# Mutations in a minibinder directed at a CoA-binding domain protein

The target is a CoA-binding domain protein from Alphaproteobacteria.

Target sequence: MTDQTKTALEQARRIAVVGYSANPARPSHRVAQFLQAAGYDVIAVNPGLAGQIHLGKPAVAQLSDIAGGVDLVDVFRASDAVPAIVDEVLDLDPRPQTLWLQLDITSPATQKAADAGIAVVEDRCTAIEYQRLFGAQRVTP

Starting binder sequence: DESLFSNYDPEAVRLAIARKAEEFERKNGRKPNFEEFYRIVERAYYELGVPGITEEEVRRLYEEYLKQ

All structures and binding outcomes below are computational predictions, and none has been measured.

## S6G

The complex with the binder bearing S6G is predicted to be tighter than with the starting binder. Neither Ser6 nor Gly6, in a binder loop, makes a lasting target contact, but elsewhere the binder's Glu55 gains a backbone hydrogen bond with target Arg132. The effect may be indirect, through the flexibility of glycine. This design becomes the reference, the best so far, on which further mutations are made.

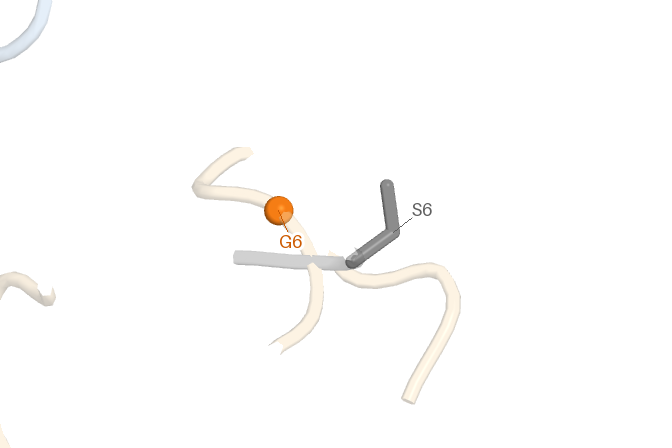
S6G, with the old binder laid onto the new pose and no target residue close enough to draw; in close-ups, old side chains are gray, new ones orange and target residues blue. Each close-up shows one of several predicted models, with close polar atoms joined by dashes; some don't hold up in repeat predictions, and the text doesn't count them.

## V13L

With V13L in place, predicted binding falls sharply. Val13, in the binder's first helix, has no persistent contact with the target, and the leucine design yields no reliable pose. The contacts do not explain this result, though the larger side chain might disturb the binder's fold.

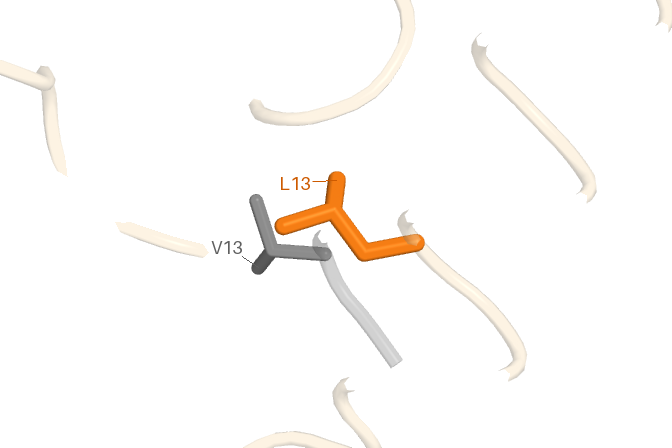
V13L, with no target residue near enough to appear.

## E42D+E55R

Once E42D+E55R is made, the modelled interaction is severely undermined, and the binder cannot be placed with confidence. In the reference, Glu42 in the second helix rests against target Leu103 and Ile128, while Glu55 in the third forms a salt bridge with target Arg132. Aspartate shortens the first side chain, and arginine reverses the charge of the second. Either could be responsible.

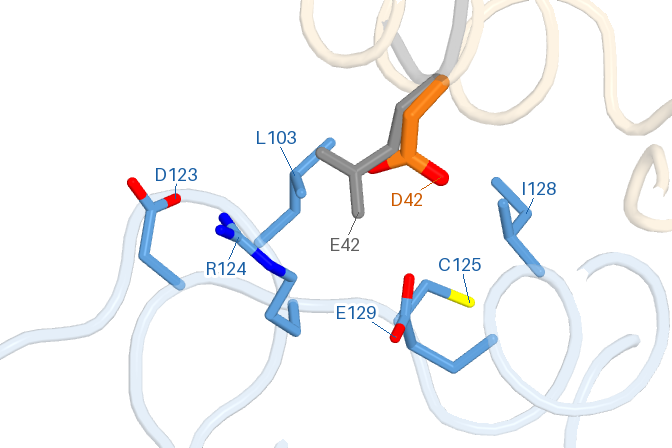
E42D, laid onto the reference pose, with target Leu103, Asp123, Arg124, Cys125, Ile128 and Glu129.

## F5Y+E55Y

Taken as a pair, F5Y+E55Y appears to strongly disfavor predicted binding, with no dependable pose. The binder's loop residue Phe5 lies against target Phe34 and Gln131, where an added hydroxyl may fit poorly. Tyrosine at binder position 55 also lacks the charge that pairs with target Arg132. The two effects cannot be separated.

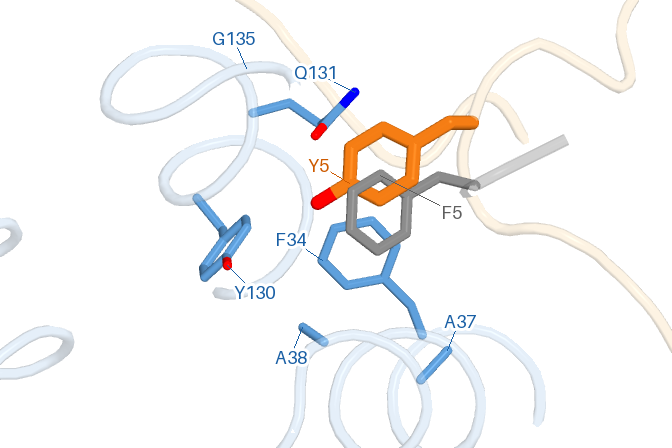
F5Y, laid onto the reference pose, with target Phe34, Ala37, Ala38, Tyr130, Gln131 and Gly135.

## R43L+E55L

The complex bearing R43L+E55L is expected to be much looser than that of the reference, and its geometry is uncertain. Arg43, in the binder's second helix, forms a salt bridge with target Asp104, as Glu55 does with target Arg132. Leucine can sustain neither pairing, which plausibly accounts for the decline, although the share of each mutation is unknown.

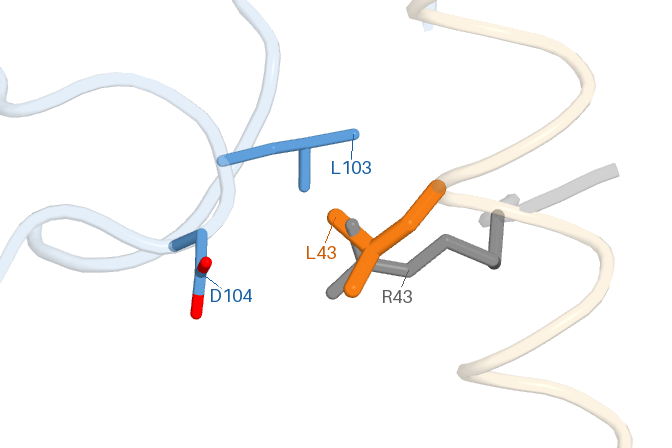
R43L beside target Leu103 and Asp104.

## Y38R

With Y38R in place, computed binding falls, and no trustworthy pose emerges. Tyr38, in the binder's second helix, hydrogen-bonds to target Glu129 and leans on target Arg132. Arginine could in principle pair with the glutamate, but it removes the ring and brings a positive charge near Arg132, which may outweigh any benefit.

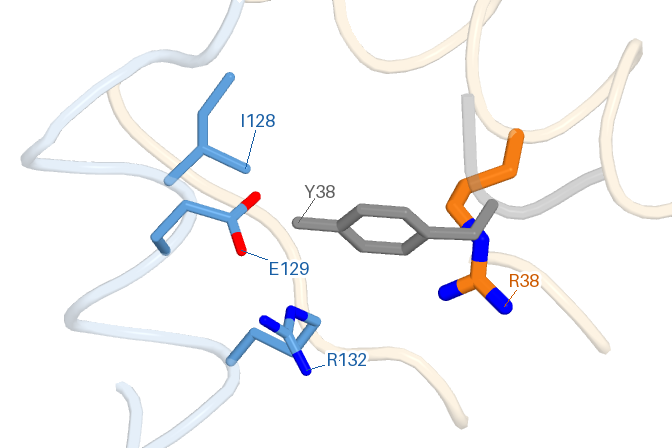
Y38R with target Ile128, Glu129 and Arg132.

## R39Y

Once R39Y is made, the predicted interaction is greatly weakened, leaving the binder's position unresolved. Its Arg39, in the second helix, forms a salt bridge with target Asp123, hydrogen-bonds to that residue's backbone and lies against target Arg124 despite their shared charge. Tyrosine removes this repulsion, but its bulky ring may be poorly shaped to engage Asp123.

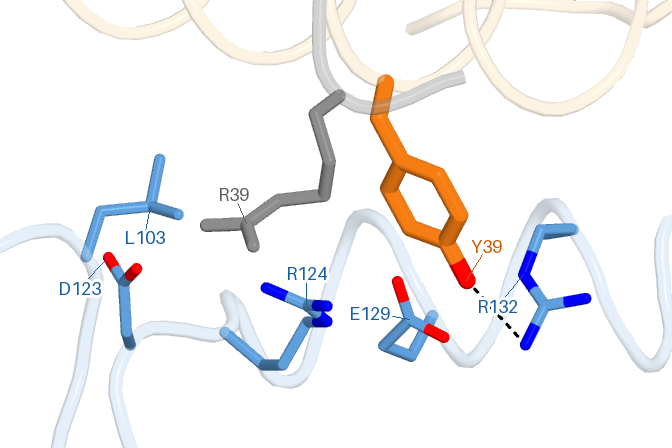
R39Y with target Leu103, Asp123, Arg124, Glu129 and Arg132.

## Y45F

Taken on its own, Y45F appears to strongly favor binding in the prediction. Tyr45, in the binder's second helix, only grazes target Ile128, whereas Phe45 settles against it. Removing the hydroxyl probably suits this nonpolar neighbor. The binder's Tyr38 also gains packing against target Ile128 and Glu129, and its Glu42 against target Arg124, while its Phe5 loses contact with target Phe34. This design, carrying S6G+Y45F, becomes the reference.

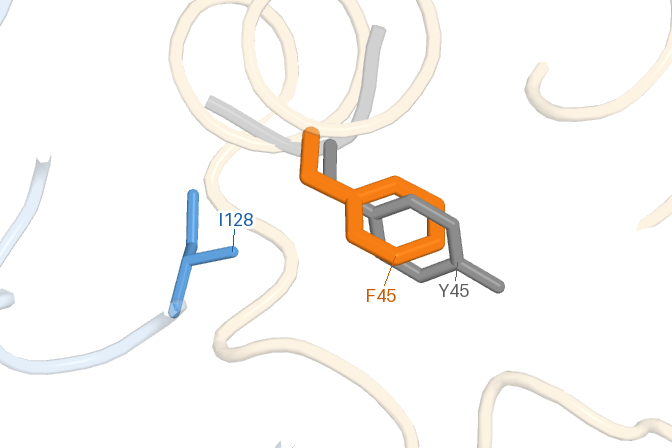
Y45F next to target Ile128.

## P51L

The complex bearing P51L is predicted to be far looser than that of the reference. Pro51, in the loop after the binder's second helix, sits against target Phe34, and the leucine design has no reliable pose. Because leucine is also nonpolar, the loss may reflect a need for proline's compact shape or its restraint on the backbone.

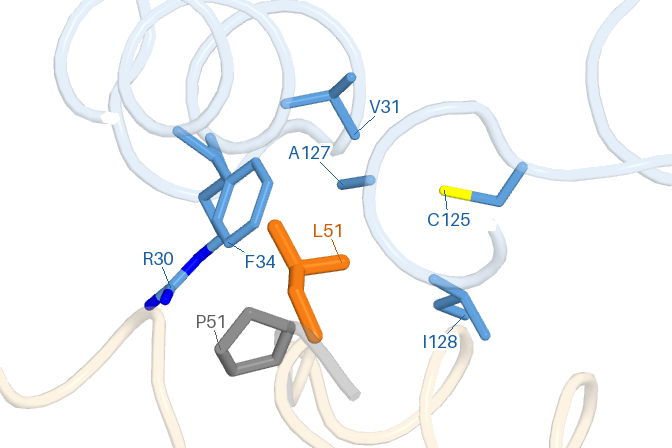
P51L with target Arg30, Val31, Phe34, Cys125, Ala127 and Ile128.

## E42R

With E42R in place, expected binding drops steeply, and the arrangement of the complex is uncertain. The binder's Glu42 now fits among target Leu103, Arg124 and Ile128 and hydrogen-bonds to the backbone of target Cys125. Arginine would relieve the like-charge approach to target Glu129, but it probably cannot reproduce that hydrogen bond and may repel Arg124.

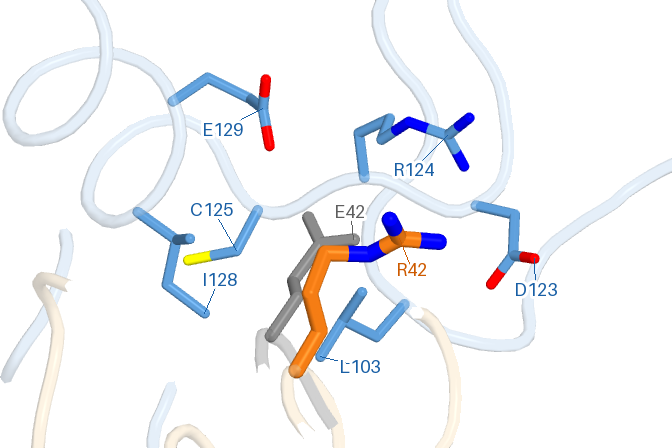
E42R with target Leu103, Asp123, Arg124, Cys125, Ile128 and Glu129.

## V13L+R39H

Once V13L+R39H is made, the computed interaction is heavily undermined. The binder's His39 keeps the hydrogen bond to the target Asp123 backbone and the packing against target Arg124, and adds a hydrogen bond to Arg124, but the salt bridge is gone. Binder Tyr38 also loses contact with target Ile128. Leu13 makes no steady target contact, yet V13L alone was already strongly unfavorable, so the decline cannot be assigned to histidine.

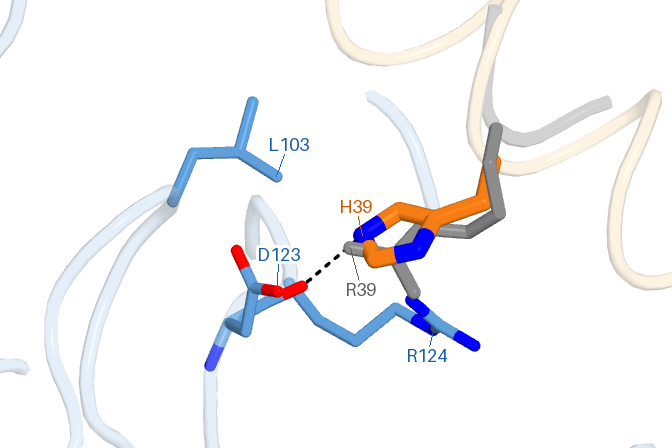
R39H with target Leu103, Asp123 and Arg124.

## E42M

Taken on its own, E42M appears highly unfavorable for predicted binding and gives no dependable pose. Methionine could offer nonpolar contact with target Leu103 and Ile128, but it is a poor substitute for a carboxylate in hydrogen bonding to the Cys125 backbone. Together with the aspartate and arginine designs, this suggests that binder position 42 needs both the reach and the polar tip of glutamate.

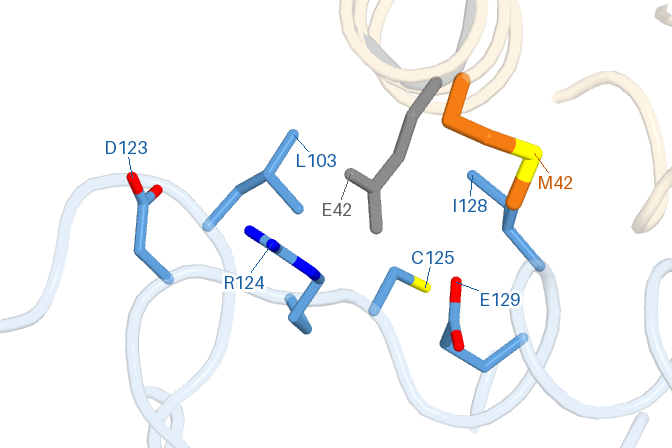
E42M, laid onto the reference pose, with target Leu103, Asp123, Arg124, Cys125, Ile128 and Glu129.

## I53L+E55K

The complex bearing I53L+E55K is expected to be much looser than that of the reference, and the binder is not confidently placed. Its loop residue Ile53 and nearby Glu55 both form backbone hydrogen bonds with target Arg132. Leucine may shift the loop, while lysine replaces the salt bridge with a likely repulsion. Neither mutation is tested alone.

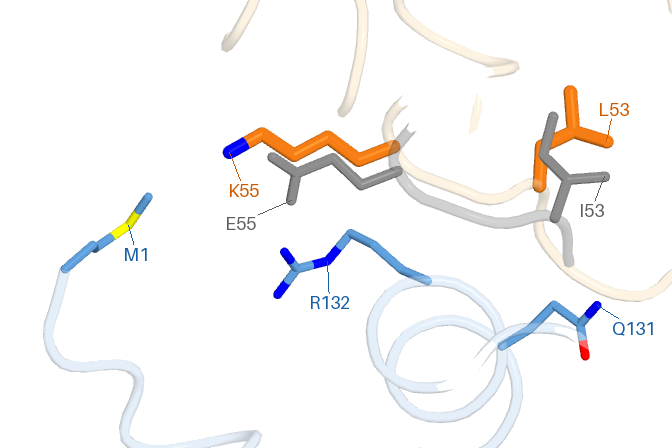
I53L+E55K with target Met1, Gln131 and Arg132.

## P51L+E55W

With P51L+E55W in place, modelled binding falls substantially. The binder's Leu51 reaches beyond target Phe34 to Arg30, Val31 and Ala127, its Phe5 regains Phe34, and its Arg43 gains a salt bridge with target Asp123. However, Trp55 makes no lasting target contact, binder Ile53 loses its backbone bond to target Arg132, and binder Tyr38 and Phe45 come away from target Ile128. The new contacts apparently do not compensate for these losses.

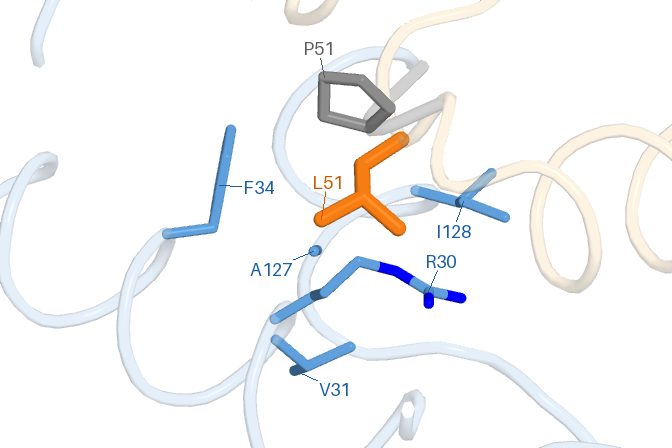
P51L with target Arg30, Val31, Phe34, Ala127 and Ile128.

## R39Y+P51L

Once R39Y+P51L is made, the predicted interaction is severely weakened, with no reliable pose. The binder gives up both the arginine that engages target Asp123 and the proline that meets target Phe34. Each mutation was strongly unfavorable alone, and there is no sign that one offsets the other.

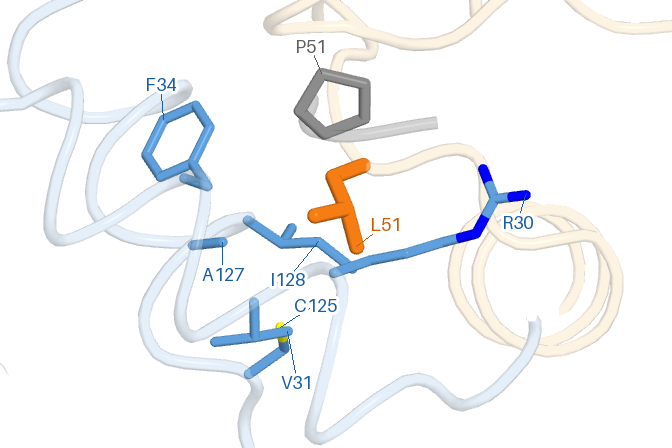
P51L with target Arg30, Val31, Phe34, Cys125, Ala127 and Ile128.

## R39H+V58L

Taken together, R39H+V58L appears to favor predicted binding. The binder's His39 hydrogen-bonds to target Asp123, and Leu58, in the third helix, brushes target Arg132, with which Val58 had no steady contact. Binder Arg43 gains a salt bridge with Asp123, while target Arg124 gains one with binder Glu42 and packing from binder Tyr38. Tyr38 no longer packs against target Glu129, and Glu42 loses its like-charge approach to that residue.

Removing Arg39 may free Asp123 and Arg124 for these other partners, but neither mutation is tested alone, so the gain belongs to the pair. This design becomes the reference.

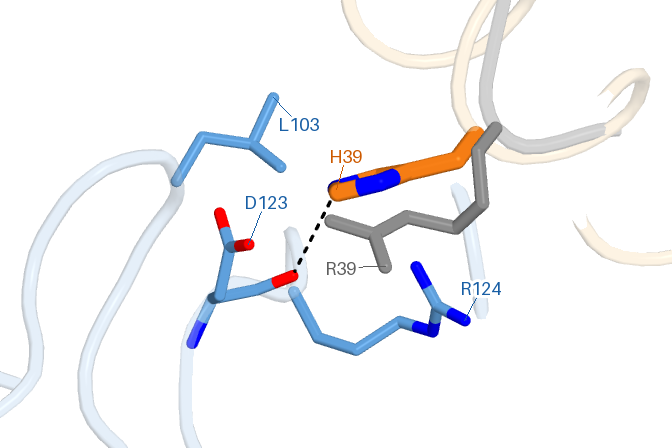
R39H alongside target Leu103, Asp123 and Arg124.

## Final design and interface requirements

The best design carries S6G+R39H+Y45F+V58L. It is predicted to bind much more strongly than the starting binder, with a confidently modelled interface.

Final binder sequence: DESLFGNYDPEAVRLAIARKAEEFERKNGRKPNFEEFYHIVERAFYELGVPGITEEELRRLYEEYLKQ

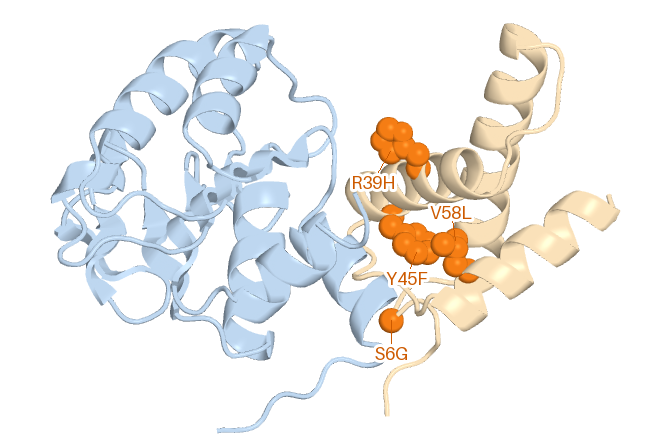
The final complex, with the target pale blue, the binder pale orange and side chains that differ from the start shown as orange spheres.

The predictions favor an interface carried by the binder's second helix, with aromatic rings covering the target's nonpolar surface. Phenylalanine is preferred to tyrosine at position 45, against target Ile128. Binder Tyr38 spans target Arg124, Ile128 and Arg132 and hydrogen-bonds to Glu129. Binder Tyr46, never varied, contacts target Pro27, Phe76, Leu103 and Cys125.

Among the polar positions, the predictions favor glutamate at binder position 42, facing target Arg124 and the Cys125 backbone. Position 39 suits a hydrogen-bonding partner for target Asp123, either arginine or, in combination with Leu58, histidine. Binder Arg43 pairs with target Asp104 and Asp123. Beyond the helix, binder Pro51 meets target Phe34, and binder Ile53 and Glu55 hold target Arg132. Every replacement of Arg43 or Glu55 is unfavorable, although each comes with a second mutation. Away from the interface, glycine is favored over serine at binder position 6.

The predictions argue against arginine at binder position 38, tyrosine at 39, arginine or methionine at 42, and leucine at 13 or 51. More generally, they disfavor added nonpolar contact that comes at the expense of the packing on target Ile128 or the polar bonds around it.